Student: What is the target, and where does the binder sit on it?

Tutor: It is a winged helix-turn-helix domain-containing protein from Pseudomonas sp. C2B4, or possibly one domain of it. The site centers on strands joined by a short loop, with helices alongside.

Student: The binder is a nanobody, and both chains are numbered sequentially.

The target sequence is MTNFAEIPLQYPQCWRLDISNRILFDGVNQIHLTSIESVIVKSMLLKEDRVISKAELISSIGRDPDLYRGLQMSLSRLQIKFKKNAGGSHLFRTVRNRGYCLTQTIHINGGAISGGA

The starting design is QVQLVESGGGPVEAGGSLRLSCAASGRTDRIFAMAWFRQAPGKEREFLSVLNWYVDITSIADSVKGRFTMSRDPAKITVYLQMNGLKPEDTAVYYCAAIRIGRDATVGYVGSYADWGQGTQVTVSS

Structure prediction before any mutation:
């Protein structure tokens, strides 16, 4: 039985986010994102100091930080999905007492980024 | 639905070269990646190479690295597999396959591929 573990990666992985199609991908993987997950990833990516708080994330998805209770489940499902599709790697980590930050290099796809070789 | 048609197979002497083509038609606007697989008699399908249509990046299996090269036609929805230094163990049916946009997928996993061609035979003689 042949599986992807026998297919080596030939160059450094670079993740890309396609907002329109809601996919996070590299040269060998495609990960589908829900509407909420896409906003979460985009918000983490665009945060200037690299750490986005729970309240900021809840606001970014259009919810009241004082009332919304669904963020932790969405983050957990997103992390599990990413790990399953990216060889066990984490997409983000918790930063104690501050929030979350990405642990992958991600570029937004569809702008002036030319086709990579 | 995407239709995939392979061509360019045939008999070849050891050490020789072949170039396979796969032309895609139909819902080609929904293709994420196109790949080459092969299946030798009595064996399971083996991943060879994939081209990520989005960013024009290729990955190639170690077993054929240095001998096989995958490319695309910039004007058509067509991919190629250039096969050099062919050996008798390269004898197989070669398949083209595609991954659709919007699915969780990993390129080495056969189950990621929704669309497959009929295959083209490559036979390498000593």
């Amino acid at each position: 039985m042949t599986n992807f573990a026998e297919i080596p990666l030939q160059y450094p992985q670079c993740w890309r986010l396609d907002i329109s199609n809601r996919i996070l991908f590299d040269g060998v993987n495609q990960i589908h994102l829900t509407s909420i997950e896409s906003v979460i990833v985009k918000s983490m990516l665009l945060k200037e100091d690299r750490v986005i708080s729970k309240a900021e994330l809840i606001s970014s998805i259009g919810r009241d930080p004082d009332l919304y209770r669904g963020l932790q489940m969405s983050l957990s499902r997103l992390q599990i999905k990413f790990k399953k599709n990216a060889g066990g790697s984490h997409l983000f980590r918790t930063v104690r007492n501050r929030g979350y930050c990405l642990t992958q290099t991600i570029h937004i796809n569809g702008g002036a980024i030319s086709g990579g070789a | 639905q995407v239709q995939l048609v392979e061509s360019g197979g045939g008999p070849v002497e050891a050490g020789g070269s072949l170039r396979l083509s796969c032309a895609a038609s139909g819902r080609t606007d929904r293709i994420f990646a196109m790949a080459w697989f092969r299946q030798a008699p009595g064996k399971e399908r083996e991943f060879l190479s994939v081209l990520n249509w989005y960013v024009d990046i290729t990955s190639i299996a170690d077993s054929v690295k240095g001998r096989f090269t995958m490319s695309r036609d910039p004007a058509k929805i067509t991919v190629y597999l250039q096969m050099n230094g062919l050996k008798p163990e390269d004898t197989a049916v070669y398949y083209c396959a595609a991954i659709r946009i919007g699915r969780d997928a990993t390129v080495g996993y056969v189950g990621s591929y929704a669309d497959w061609g009929q295959g083209t035979q490559v036979t390498v003689s000593s």

How should I read the results?

Tutor: Every structure and outcome here is a model's prediction of the interface, not a laboratory measurement. Each candidate is built on the running best and compared with it.

Student: What happens with I101V/D104T, in the binder's CDR3?

Tutor: The calculation favors it, making it the running best. The pose shifts, but V101 touches target N21 as isoleucine did. T104 keeps aspartate's hydrogen bond to the target's H32 backbone and its contact with N85, while trading K81 for I31. Threonine's methyl group may suit that nonpolar neighbor, though neither mutation is tested alone.

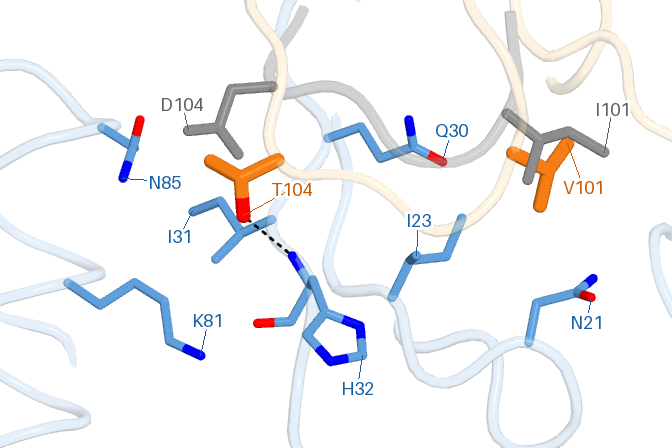
I101V/D104T near target N21, I31, H32 and N85, with old side chains gray, new ones orange and target residues blue. In every panel, a dashed line is a polar contact in that particular model; the text goes by what most predictions agree on, which may be fewer bonds.

Student: And V55G/T104P?

Tutor: It is strongly disfavored, with no reliable pose. Glycine removes the CDR2 side chain resting on target F25, while proline lacks the hydroxyl with which threonine can bond to H32. Either loss could matter.

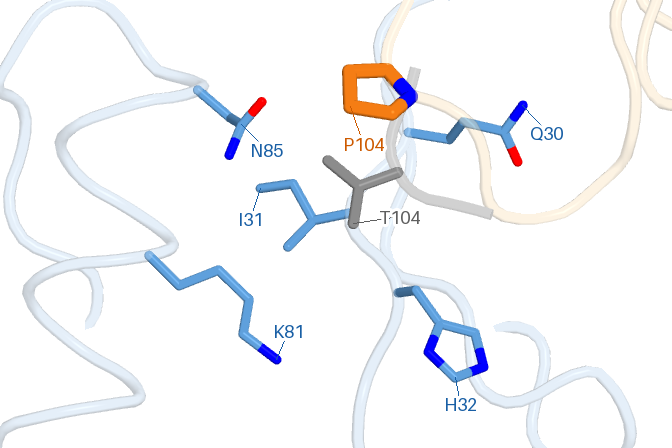
T104P beside target I31, H32 and N85.

Student: How does R100A/V101A fare?

Tutor: The calculation disfavors this pair, and its placement is uncertain. Binder R100 bonds to target Q30 through its backbone, which alanine also has. Lost packing between V101 and target N21, or a less well supported CDR3, might be responsible.

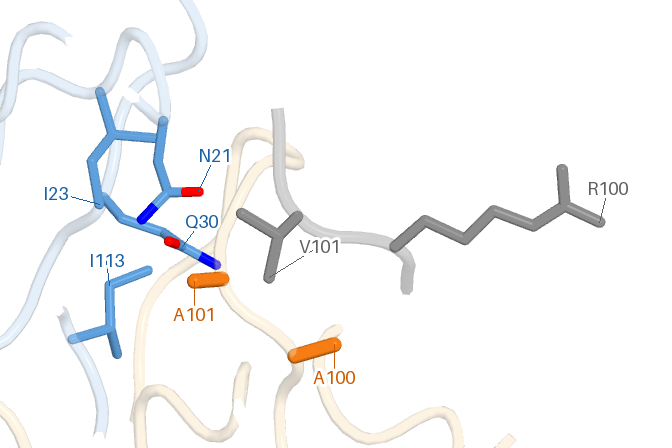
R100A/V101A near target N21, I23 and Q30.

Student: What about N52F, in CDR2?

Tutor: That is heavily disfavored, and no dependable pose emerges. Binder N52 hydrogen-bonds to the backbone of target D26 and G27. Phenylalanine cannot make those bonds and probably crowds the loop.

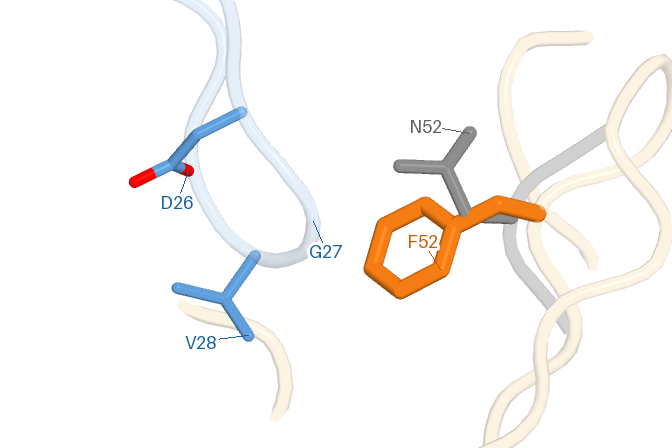
N52F laid onto the earlier pose, by target D26, G27 and V28.

Student: What does G102T do?

Tutor: The calculation disfavors it by a wide margin. The backbone of binder G102 bonds to target Q30 and H32, whereas the variant has no trustworthy pose. Such a close approach may leave no room for a side chain, or need glycine's unusual backbone angles.

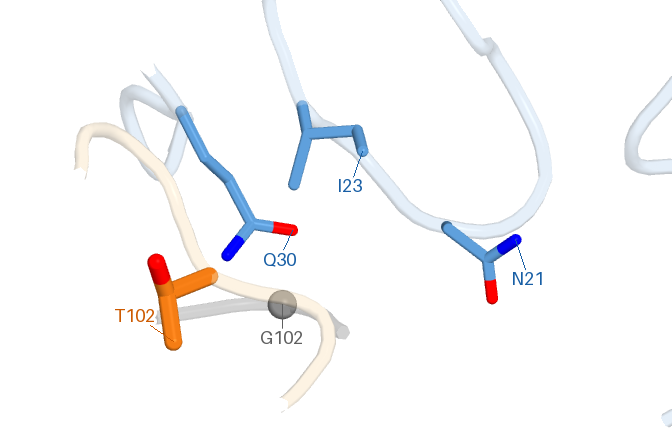
G102T overlaid on the earlier pose, near target N21, I23 and Q30.

Student: How about T104H?

Tutor: It is sharply disfavored, leaving the pose uncertain. Histidine can form hydrogen bonds, but its ring may not fit where threonine nestles against target I31 and N85 and reaches the H32 backbone.

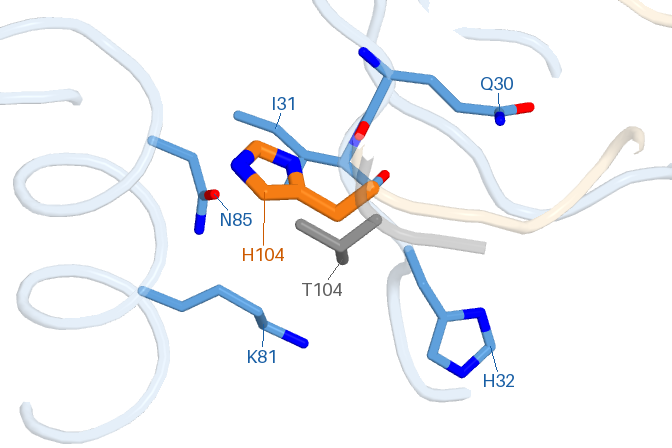
T104H placed on the earlier pose, beside target I31, H32 and N85.

Student: And N52H?

Tutor: This is also strongly disfavored, without a convincing pose. With both phenylalanine and the polar histidine faring poorly, I infer that bonding to the target's D26 and G27 backbone depends on asparagine's compact shape as well as its polarity.

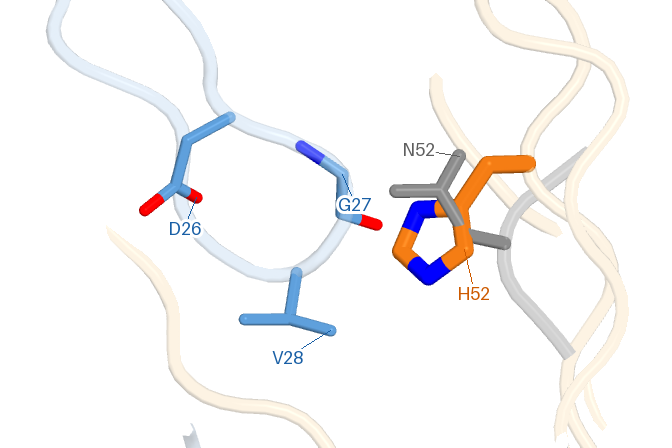
N52H beside target D26, G27 and V28.

Student: What comes of G102Y?

Tutor: The calculation weighs heavily against it and cannot place the binder reliably. Tyrosine, like threonine, adds bulk where glycine's backbone meets target Q30 and H32, which supports the idea of a tight fit.

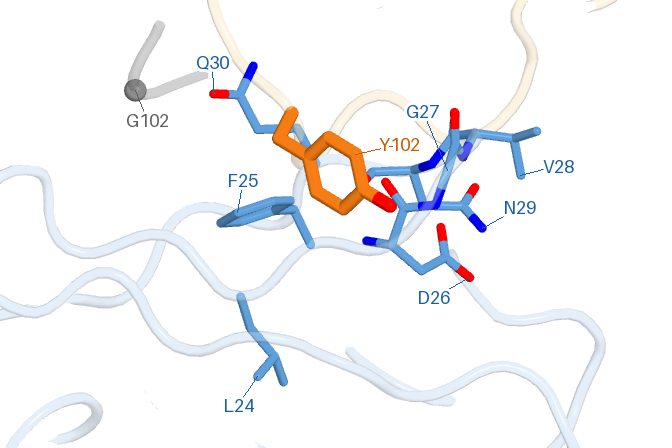
G102Y laid onto the earlier pose, near target F25 through Q30.

Student: What about G108F, further along CDR3?

Tutor: This one is favored and becomes the running best. Glycine had no consistent contact, whereas phenylalanine lies against target F4, I7 and V28. The pose shifts, and binder Y109 also meets F4. Covering this nonpolar surface plausibly explains the gain.

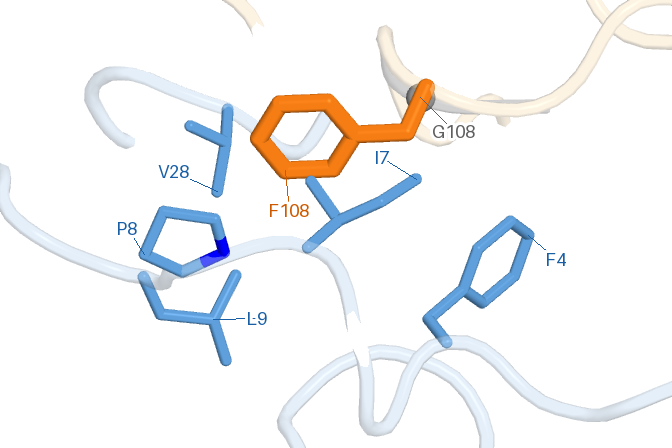
G108F near target F4, I7 and V28, with the old binder laid onto the new pose.

Student: How does T104Y do?

Tutor: It is disfavored by a large margin, with no dependable pose. In the running best, T104 touches target I31 and bonds to the H32 backbone. Tyrosine has a hydroxyl too, but holds it much farther out, on a ring that is probably too large.

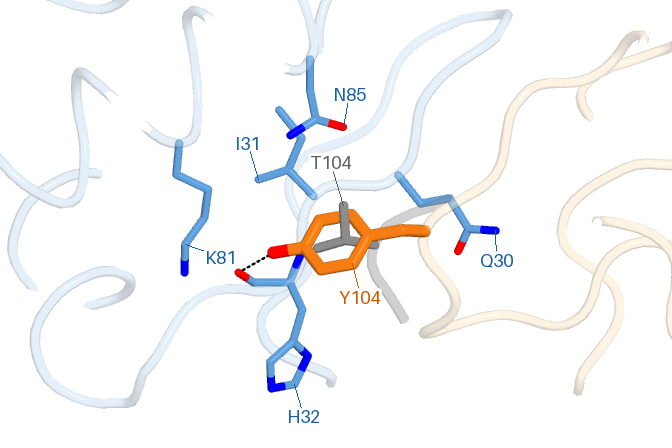
T104Y beside target I31, H32 and N85.

Student: And T106N?

Tutor: The calculation favors it, so it is carried forward. Asparagine hydrogen-bonds to target N29, as threonine did, while binder F108 and Y109 lose touch with target F4. The amide may pair better with N29, but the contacts alone do not explain the gain.

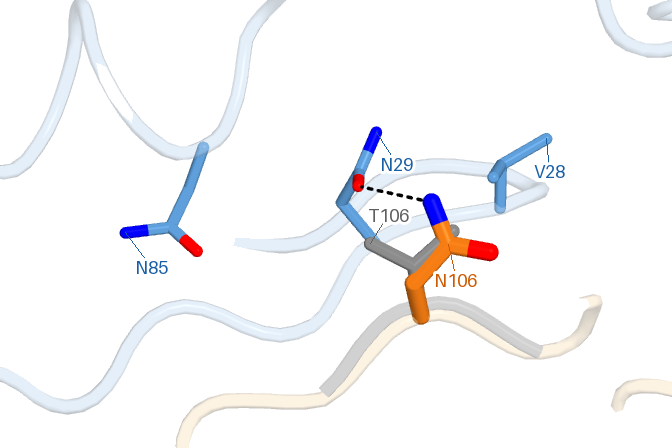
T106N near target V28, N29 and N85.

Student: What is the outcome for I57T/R103P?

Tutor: The pair is favored and becomes the running best. In CDR2, I57 lay against target Y11, whereas T57 only grazes G27. P103 retains arginine's backbone bond to target Q30, but the pose shifts and binder G102 loses its bond to H32. Proline might steady CDR3, though the two mutations' effects cannot be separated.

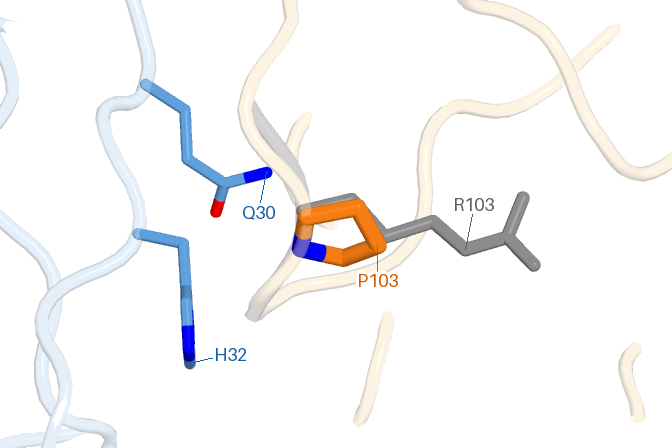
R103P beside target Q30 and H32.

Student: What about V107Y/F108M?

Tutor: The calculation strongly disfavors it, and the pose is unreliable. Binder V107 pairs backbone to backbone with target V28, and both V107 and F108 rest against that residue. Tyrosine may crowd the pairing, or flexible methionine may cover V28 less well than a ring.

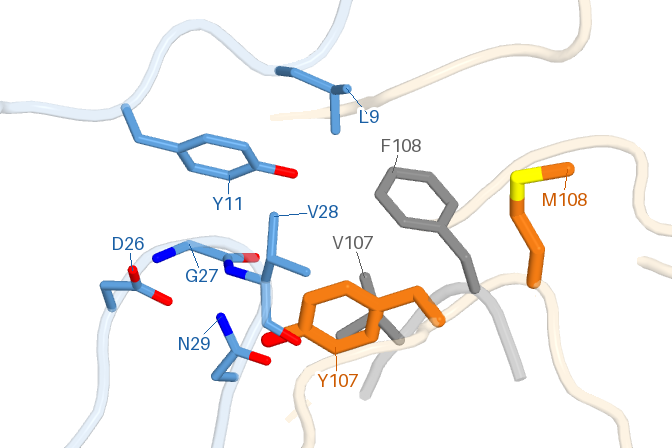
V107Y/F108M overlaid on the earlier pose, near target G27, V28 and N29.

Student: And Y54E/G102L?

Tutor: It is heavily disfavored, with no credible pose. In CDR2, Y54 bonds to target N21 and lies against I23 and F25, so glutamate replaces a ring with a charge beside nonpolar residues. Leucine also replaces the glycine bonded to Q30. Given the other results at binder position 102, that alone could account for the outcome.

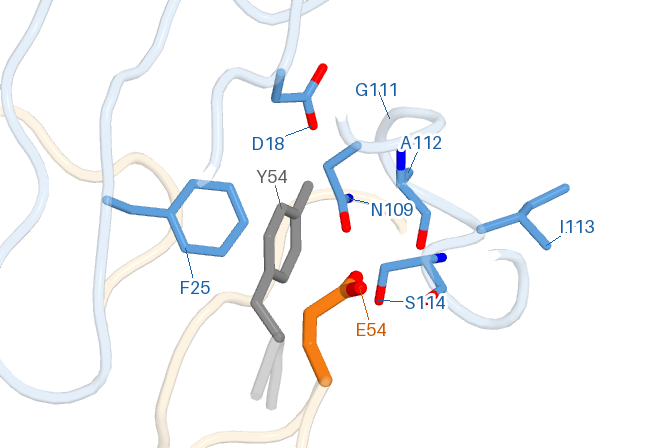
Y54E placed on the earlier pose, near target D18 and F25.

Student: How does V107L fare?

Tutor: It is disfavored by the calculation. Leucine keeps both the backbone pairing and the packing with target V28, and as the pose shifts, binder F108 regains target F4. Those contacts do not explain the decline, although valine's preference for extended, strand-like backbones may contribute.

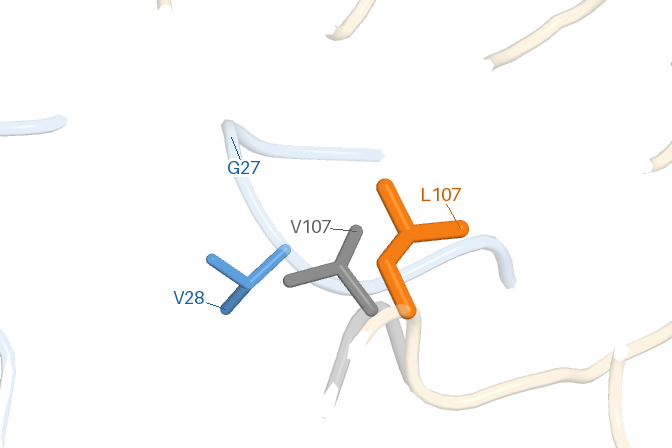
V107L beside target G27 and V28.

Student: Which design is best overall?

Tutor: The one carrying I57T/I101V/R103P/D104T/T106N/G108F. The calculation favors it strongly over the start and predicts its interface with confidence.

Its sequence is QVQLVESGGGPVEAGGSLRLSCAASGRTDRIFAMAWFRQAPGKEREFLSVLNWYVDTTSIADSVKGRFTMSRDPAKITVYLQMNGLKPEDTAVYYCAAIRVGPTANVFYVGSYADWGQGTQVTVSS

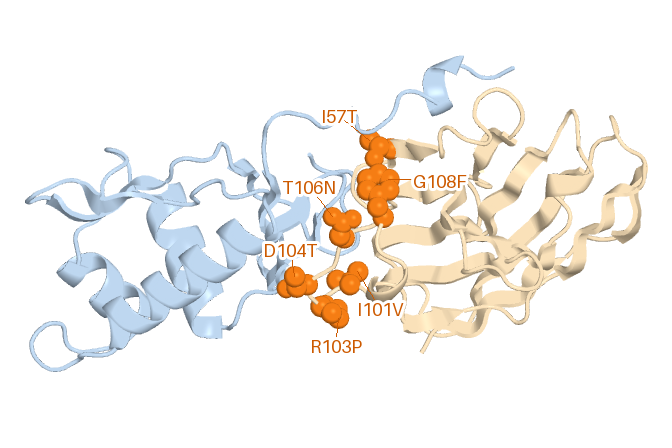
The final complex, with the target pale blue, the binder pale orange and side chains that differ from the start as orange spheres.

Student: So what does this target want from a binder?

Tutor: The predictions favor a CDR3 that runs closely along target V28 through H32, with backbone bonds to Q30 from binder positions 100, 102, 103 and 105, and to V28 from 107. On the binder, they favor glycine at 102, a small hydrogen-bonding residue such as threonine at 104, asparagine at 106 facing target N29, and valine at 107 with phenylalanine at 108 to cover target V28. Valine at 101, proline at 103 and threonine at 57 fit too, though each arrives alongside another mutation.

In CDR2, they favor the compact N52 against the target's D26 and G27 backbone. Binder F32, Y54 and V55 supply nonpolar cover for target F25, while R30 and Y54 bond to target N21, but none of these is tested alone.

The predictions argue against rings at binder positions 52 and 104, added side chains at 102, and larger residues at 107. Extra bulk is favored at 108, where there appears to be room and nonpolar surface to meet it.